# Nanobody replacements against a bacterial bleomycin resistance protein

Target, the bleomycin resistance protein: MRQTVIPQLRVLSAERSLPFYVDGLGFSVDWQHQFEPGFPLFLQITREGQTLFLTEHTGDCEVGGAVYLIVPDVDECHRRFRANGVTPTEAPHDTPWGSREMSVTDPDGNRLRFATDAD

Starting nanobody, numbered sequentially along its chain: QVQLVETGGGLVQAGGSLRLSCAASGNIDKLFSSGWYRQAPGKQRELVAAISFFGIKAYADSVQGRFTISRDNAKNAVYLQMNSLTPEDTAVYFCNARTEFRRGRRKEEKYWGQGTQVTVSS

A model of the two together, with the target as the first chain:
């Protein structure tokens, strides 16, 4: 399924957050923008066809956001993230609504939930 | 390439207002942001106001609250509303447009207009 909505998350520092997203979770940086050197960054990142925006701009959005990412095998995501030094906030578990889910939290308190549907 | 044409400059008395317009043409699909810079005699060019594709705005401290940047995507135009002008706002104002920086490409492209003179008299 092609993504038609791009969630945006606030990060306080791309320098601090990108190791978590890139090295920890396996995202790639597609592009970034700032108006001048030293101004806030705005970035697009993608992992396995799933794209997010990250913004350093105040007033653009606030920290503590959440995204829900449907993936083929959340247990494989767990193994990869743990191998890269990322400890889940909630390890993979079954939900009452028929999915298997894991949660990770970025350095600023944004939550990424990875889920595999039971179908 | 991208061409940028500024209009709306001129002479105005202190306390007055002007509205600058910047029309973009050419291969504009790559543009990610645009804005206004100014350069007074003997000074370096400085960012005055900018707006991104997503509507994120930035202003120099010296113009915050007095200047407003806006965009009309249908006309491929960017505007700078300048209120409460002072003689210190006297400068040549340049429209600027920029592409995003892509991983692995590393090159940002910047485009400039010819400039329009704004003169604020007391």
């Amino acid at each position: 399924m092609r993504q038609t909505v791009i969630p945006q998350l606030r990060v306080l520092s791309a320098e601090r957050s990108l190791p978590f997203y890139v090295d920890g979770l396996g995202f790639s940086v597609d592009w970034q923008h700032q108006f001048e050197p030293g101004f806030p960054l705005f970035l697009q990142i993608t992992r396995e066809g799933q794209t997010l925006f990250l913004t350093e701009h105040t007033g653009d959005c606030e920290v503590g956001g959440a995204v829900y990412l449907i993936v083929p095998d959340v247990d494989e995501c767990h193994r990869r993230f743990r191998a890269n030094g990322v400890t889940p906030t909630e390890a993979p578990h079954d939900t009452p609504w028929g999915s298997r889910e894991m949660s990770v939290t970025d350095p600023d308190g944004n939550r990424l939930r990875f889920a595999t549907d039971a179908d | 390439q991208v061409q940028l044409v500024e209009t709306g400059g001129g002479l105005v008395q202190a306390g007055g207002s002007l509205r600058l317009s910047c029309a973009a043409s050419g291969n504009i699909d790559k543009l990610f942001s645009s804005g206004w810079y100014r350069q007074a005699p003997g000074k370096q060019r400085e960012l005055v106001a900018a707006i991104s594709f997503f509507g994120i705005k930035a202003y120099a401290d010296s113009v915050q609250g007095r200047f407003t940047i806006s965009r009309d995507n249908a006309k491929n135009a960017v505007y700078l509303q300048m209120n409460s002008l002072t003689p210190e706002d006297t400068a040549v104002y340049f429209c600027n447009a920029r592409t995003e920086f892509r991983r692995g490409r590393r090159k940002e492209e910047k485009y400039w207009g010819q400039g329009t003179q704004v003169t604020v008299s007391s």

All structures and binding outcomes described here were computed, not measured.

## I56H/E108P

When I56H/E108P was modeled, the complex with the target was stabilized. In the binder's CDR2, Ile56 had rested against the target's Phe35, Phe42, His57 and Asp60. Histidine kept these neighbors and added a hydrogen bond to Asp60, plausibly because its polar ring suits a site that is part aromatic and part acidic. Binder position 108, in CDR3, made no lasting contact as either glutamate or proline. The replacements could not be credited separately, and both were carried forward.

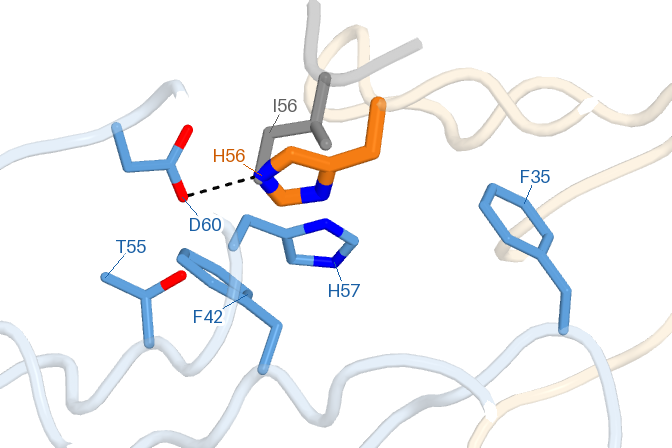
I56H is shown with the old side chain in gray, the new one in orange, and target residues including Phe35, Phe42, His57 and Asp60 in blue. The close-ups each come from a single predicted structure, whose polar contacts are dashed; the text follows the consensus of the predictions, so the two can differ.

## E100P

Given E100P, predicted binding stayed about level. Proline lay against the target's Trp31, as the binder's Glu100 had in CDR3, while the binder's Phe54 lost its contact with that tryptophan. The glutamate's charge appeared dispensable, but the replacement was not kept.

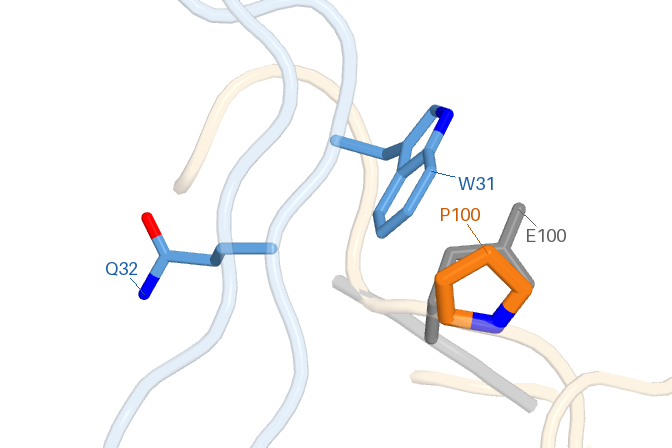
E100P is shown beside the target's Trp31 and Gln32.

## S52R/A58L

The next candidate carried S52R/A58L, and its predicted affinity worsened sharply. In CDR2, the binder's Ser52 had touched the target's Phe35, and its Ala58 had touched both Phe35 and Phe39. With arginine and leucine, no reliable binding arrangement emerged. Larger side chains may have crowded these aromatic rings, though neither replacement could be blamed individually. The pair was dropped.

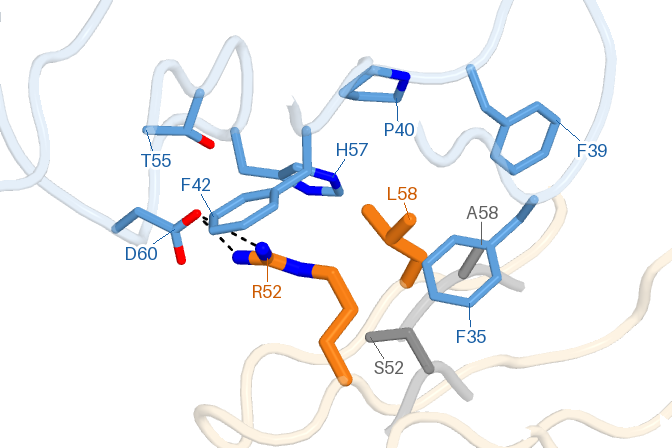
S52R/A58L is shown among target residues including Phe35, Phe39 and Phe42.

## S33T/H56D/A58G/F101Q

With S33T/H56D/A58G/F101Q, the candidate was predicted to bind far more weakly than the best design so far. It could not be placed on the target with confidence, and it was discarded.

Every replacement altered a contact residue. The binder's Ser33, in CDR1, had hydrogen-bonded to the target's His33, and its Phe101, in CDR3, had lain against the target's Gln32. Aspartate at binder position 56 risked repelling the target's Asp60, while glycine at 58 removed the methyl group facing the target's Phe35 and Phe39. Any of these changes could have contributed.

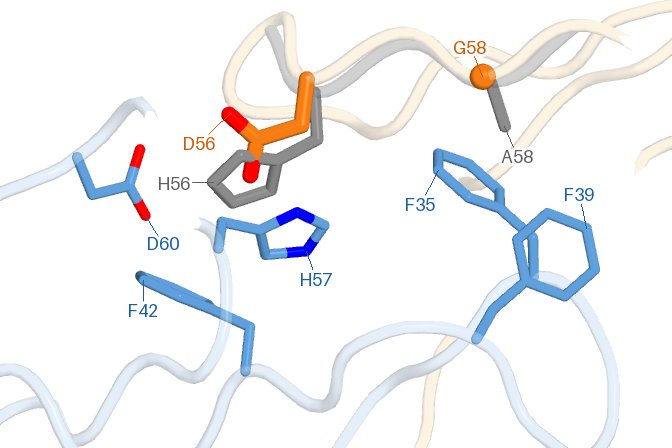
H56D and A58G are overlaid on the earlier design's pose, near the target's Phe35, Phe39, Phe42, His57 and Asp60.

## R98Y

The complex bearing R98Y was predicted to be looser than that of the best design so far. In CDR3, the binder's Arg98 had donated a hydrogen bond to the backbone of the target's Phe35. Tyrosine instead leaned on the target's His33 and Phe35, and the binder settled in a different position. Accommodating the bulky ring may have cost more than its new contacts returned. Arg98 stayed for now.

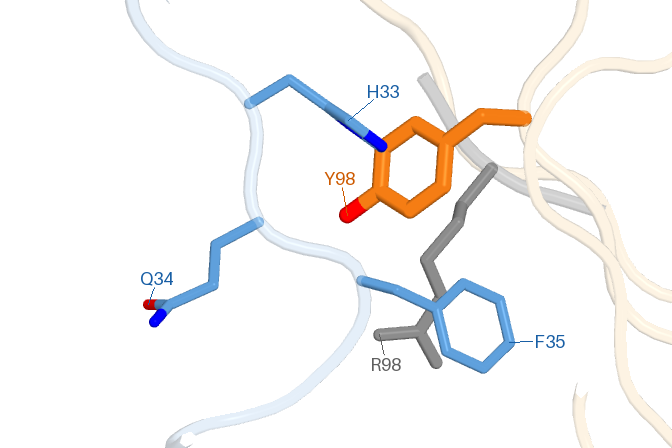
R98Y is shown near the target's His33, Gln34 and Phe35, with the old binder overlaid on the new pose.

## S52E

Evaluated alone, S52E was predicted to bind much more weakly than the best design so far and was set aside. Serine at this binder position had fitted against the target's Phe35, whereas glutamate yielded no dependable model of the complex. Like the earlier arginine, it is long, which suggested limited room beside the ring.

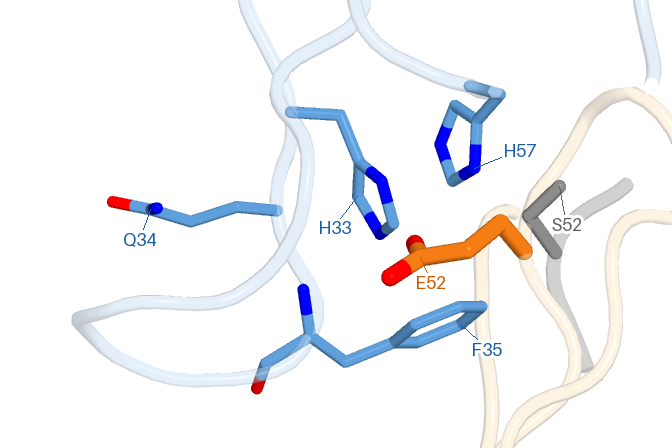
S52E is overlaid on the earlier design's pose, near the target's His33, Gln34, Phe35 and His57.

## S52P/F101I

When S52P/F101I was modeled, the complex was strongly destabilized. The binder's placement became uncertain, so the former contacts of Ser52 with the target's Phe35, and of Phe101 with the target's Gln32, could not be followed. Proline restricts the backbone and lacks an amide hydrogen, so it may have distorted CDR2. This candidate could not separate that effect from the isoleucine's, and it was not kept.

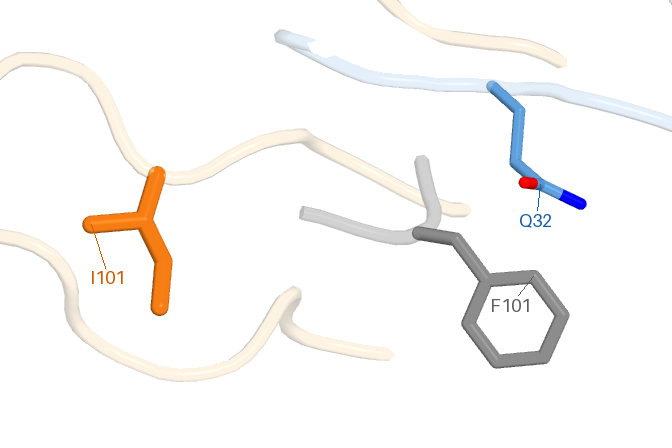
F101I is overlaid on the earlier design's pose, beside the target's Gln32.

## K57T/F101I

Given K57T/F101I, predicted binding rose. Binder position 57, in CDR2, only grazed the target's Phe35 as either lysine or threonine. At position 101, isoleucine gave up phenylalanine's packing against the target's Gln32 but preserved the hydrogen bond between their backbones.

The contacts did not explain the gain. However, isoleucine was evidently acceptable here, which pointed to proline as the likelier problem in the previous candidate. K57T/F101I joined I56H/E108P in the best design so far.

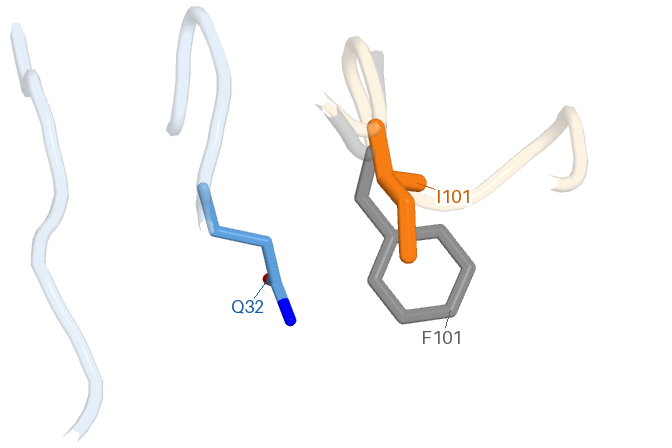
F101I is shown beside the target's Gln32.

## A58S

The next candidate carried A58S, and its predicted affinity worsened greatly. Serine touched the target's Phe35 and Phe39 just as the binder's alanine had, so the contacts alone did not account for the loss. A likely reason was the added hydroxyl: burying a polar group against nonpolar rings costs it hydrogen bonds to water. Ala58 was retained.

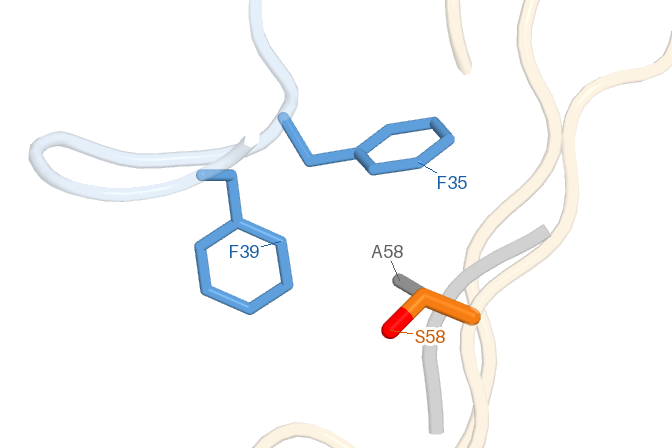
A58S is shown beside the target's Phe35 and Phe39.

## S52D

With S52D, the candidate was predicted to roughly match the best design so far. Aspartate maintained the contact with the target's Phe35, and elsewhere the binder's Arg103 gained a hydrogen bond to the target's Ser28. Aspartate carries the same charge as glutamate but is one carbon shorter, so length seemed to matter more than charge at this position. With no clear advantage on offer, Ser52 remained.

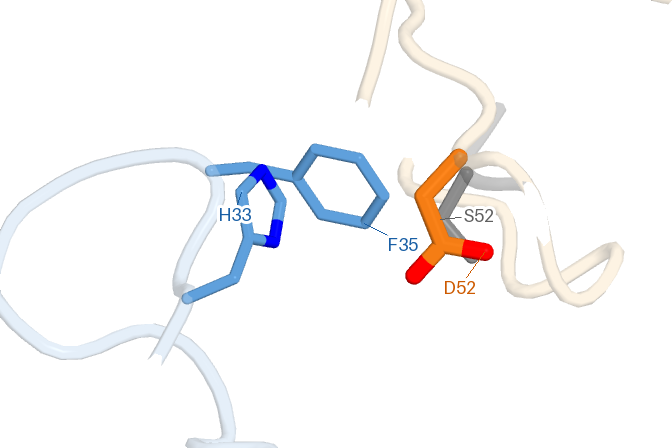
S52D is shown near the target's His33 and Phe35.

## S33L/T57A

The complex bearing S33L/T57A was predicted to be far looser than that of the best design so far. The binder's Ser33 had hydrogen-bonded to the target's His33 and nestled against His33 and Phe35. Leucine held no steady contact, and alanine at binder position 57 lost threonine's light touch on Phe35.

The disturbance spread: the binder's Phe32 left the target's Trp31 and His33, and its His56 left the target's Phe35. The binder's Leu47 gained a contact with the target's Glu36, and its Lys110 formed a salt bridge there, but these did not compensate. Exchanging a small hydrogen-bonding residue for a bulky one was the likelier cause, though it was not tested alone. Both replacements were rejected.

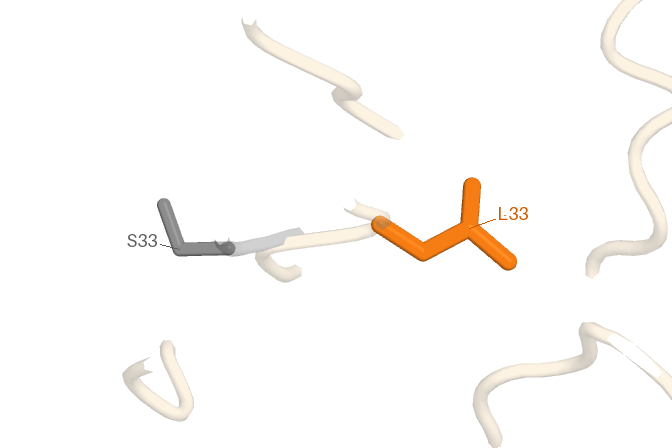
S33L is shown with the old binder overlaid on the new pose and no target residue near enough to draw.

## I101F

Evaluated alone, I101F was predicted to bind more weakly than the best design so far. Phenylalanine restored the packing against the target's Gln32 and kept the backbone hydrogen bond, so an extra contact did not mean a better design. This reversal isolated a preference for isoleucine at binder position 101. Its branching near the backbone favors an extended chain, which may suit pairing with the target's strand. Ile101 stayed.

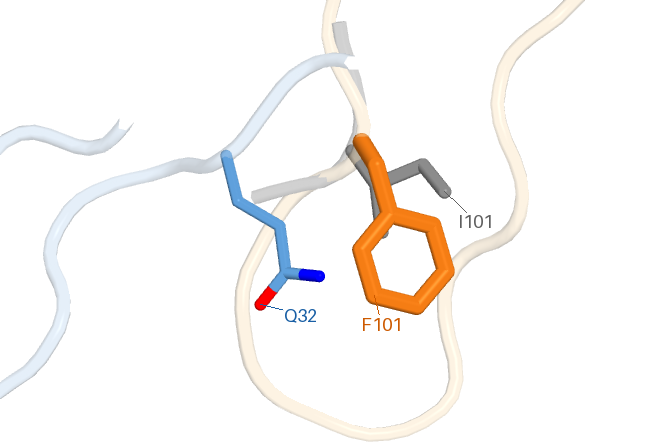
I101F is shown beside the target's Gln32.

## I51P

When I51P was modeled, the complex was severely destabilized. The binder's Ile51, in CDR2, had only brushed the target's Phe35, yet proline left no trustworthy binding arrangement. The damage was probably structural, since proline could disrupt the backbone that positions the neighboring Ala50 and Ser52 against the target. The candidate was dropped.

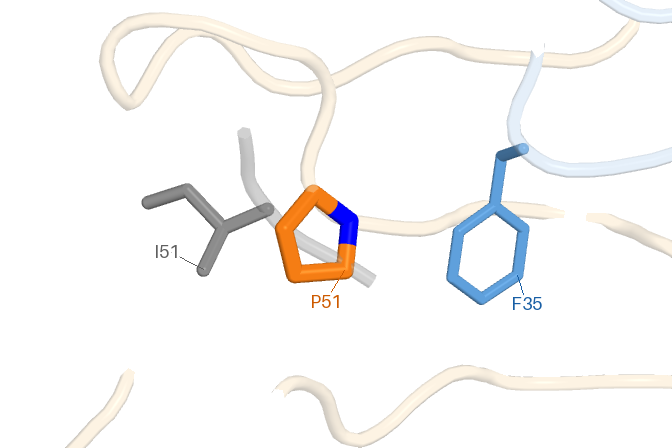
I51P is shown near the target's Phe35.

## H56M

Given H56M, predicted binding dropped steeply. Methionine still reached the target's His57 and Asp60, but it lost the hydrogen bond to Asp60 and the packing on Phe35 and Phe42. In CDR3, the binder's Ile101 also lost its backbone bond to the target's Gln32, and its Arg102 came away from the target's Trp31. A flexible side chain with no hydrogen-bond donor apparently could not stand in for the ring, so His56 was retained.

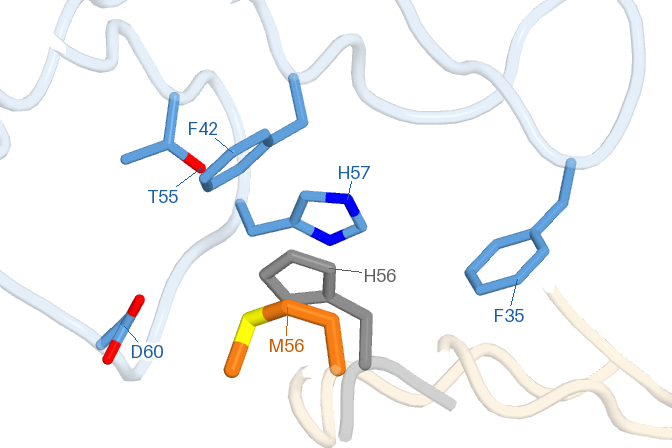
H56M is shown among the target's Phe35, Phe42, Thr55, His57 and Asp60.

## E100P

E100P was then tried in the design containing K57T/F101I, and predicted affinity improved. Proline again took over glutamate's contact with the target's Trp31, while the binder's Arg102 lost its packing there. The contacts offered no clear explanation. Proline can stack against tryptophan and stiffen a loop, which may have helped more with isoleucine next door. A previously neutral replacement had become useful in a new background, and it was carried forward.

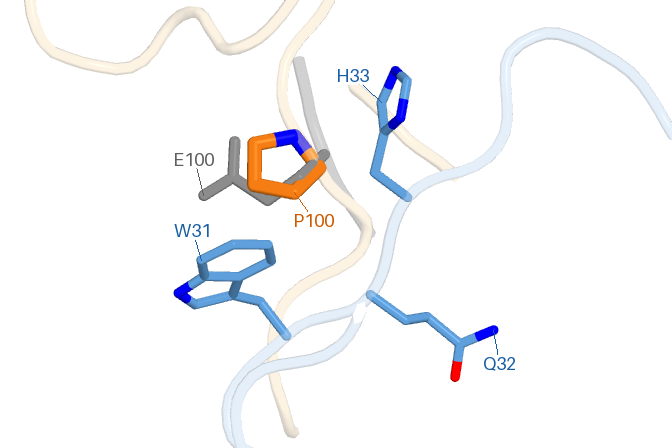
E100P is shown near the target's Trp31, Gln32 and His33.

## I51V/R98E/R102Y/E109D

With I51V/R98E/R102Y/E109D, the candidate was predicted to outperform the best design so far. In the binder's CDR3, Arg102 had only skimmed the target's Asp30 and Trp31, whereas tyrosine settled against Trp31, a plausible aromatic pairing. Valine at binder position 51 grazed the target's Phe35 as isoleucine had, and position 109 had no lasting contact before or after.

Glutamate at binder position 98 gave up arginine's hydrogen bond to the backbone of the target's Phe35 and its salt bridge to Glu36, with nothing in their place. Those bonds were therefore dispensable in this combination. No single replacement could be credited, and all were carried forward.

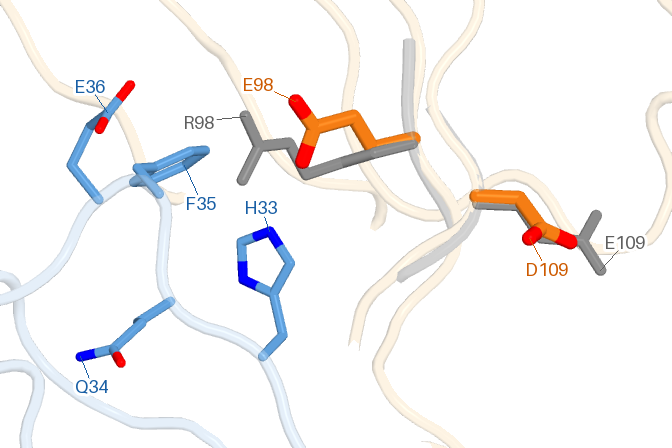
R98E and E109D are shown with the target's His33, Gln34, Phe35 and Glu36.

## I28T

The complex bearing I28T was predicted to be about as tight as that of the best design so far. This CDR1 position of the binder made no sustained contact with the target as either isoleucine or threonine, which probably explained why added polarity mattered little. Ile28 was left in place.

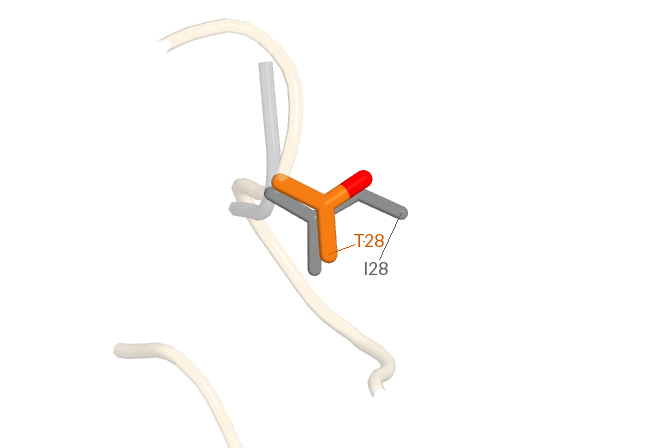
I28T is shown with no target residue near enough to draw.

## F32E/A58N/P100L/R103T

Evaluated together, F32E/A58N/P100L/R103T gave a candidate predicted to bind far more weakly than the best design so far. No convincing arrangement on the target was found, and it was discarded.

The binder's Phe32 had covered the target's Trp31 and His33, and its Pro100 had also rested on Trp31. Asparagine at binder position 58 introduced a polar group where serine had already fared badly. The binder's Arg103 had hydrogen-bonded to the backbones of the target's Val29 and Asp30 and formed a salt bridge with Asp30, which threonine cannot do. The loss could not be apportioned among these changes.

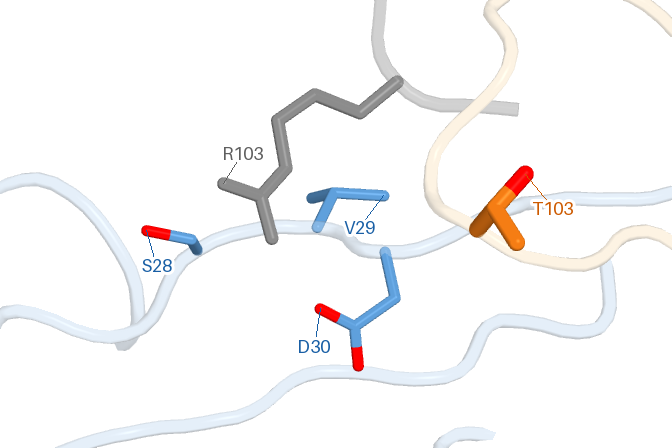
R103T is overlaid on the earlier design's pose, near the target's Ser28, Val29 and Asp30.

## The final design and what the predictions favored

The best design overall carried I51V/I56H/K57T/R98E/E100P/F101I/R102Y/E108P/E109D. It was predicted to bind far better than the starting nanobody, with a confidently modeled interface.

Final sequence: QVQLVETGGGLVQAGGSLRLSCAASGNIDKLFSSGWYRQAPGKQRELVAAVSFFGHTAYADSVQGRFTISRDNAKNAVYLQMNSLTPEDTAVYFCNAETPIYRGRRKPDKYWGQGTQVTVSS

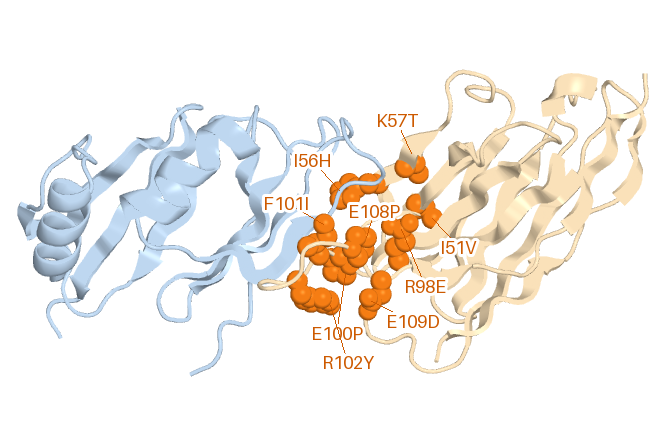
The whole final complex is shown with the target in pale blue, the binder in pale orange and side chains that differ from the start as orange spheres.

The predictions favored small binder residues around the target's Phe35: Ser33, Ala50, Ser52 and Ala58. Position 52 accepted short serine or aspartate, while position 58, which also faced the target's Phe39, preferred nonpolar alanine. The binder's His56 combined aromatic packing with a hydrogen bond to the target's Asp60, and its Phe54 covered the target's Phe42 and Phe53. The binder's Ser33 and framework Tyr37 supplied hydrogen bonds to the target's His33 and Glu36, respectively.

Along the target's strand from Val29 to His33, the favored design surrounded Trp31 with the rings of the binder's Phe32, Pro100 and Tyr102. The binder's Ile101 and Arg103 paired with the strand's backbone, and the arginine also met the charge of the target's Asp30.

The predictions argued against proline at binder position 51, a long side chain at 52, methionine at 56, a polar group at 58, tyrosine at 98 and phenylalanine in place of Ile101. With less certainty, because they appeared only in combinations, they also disfavored proline at 52 and bulky side chains at 33 or 58.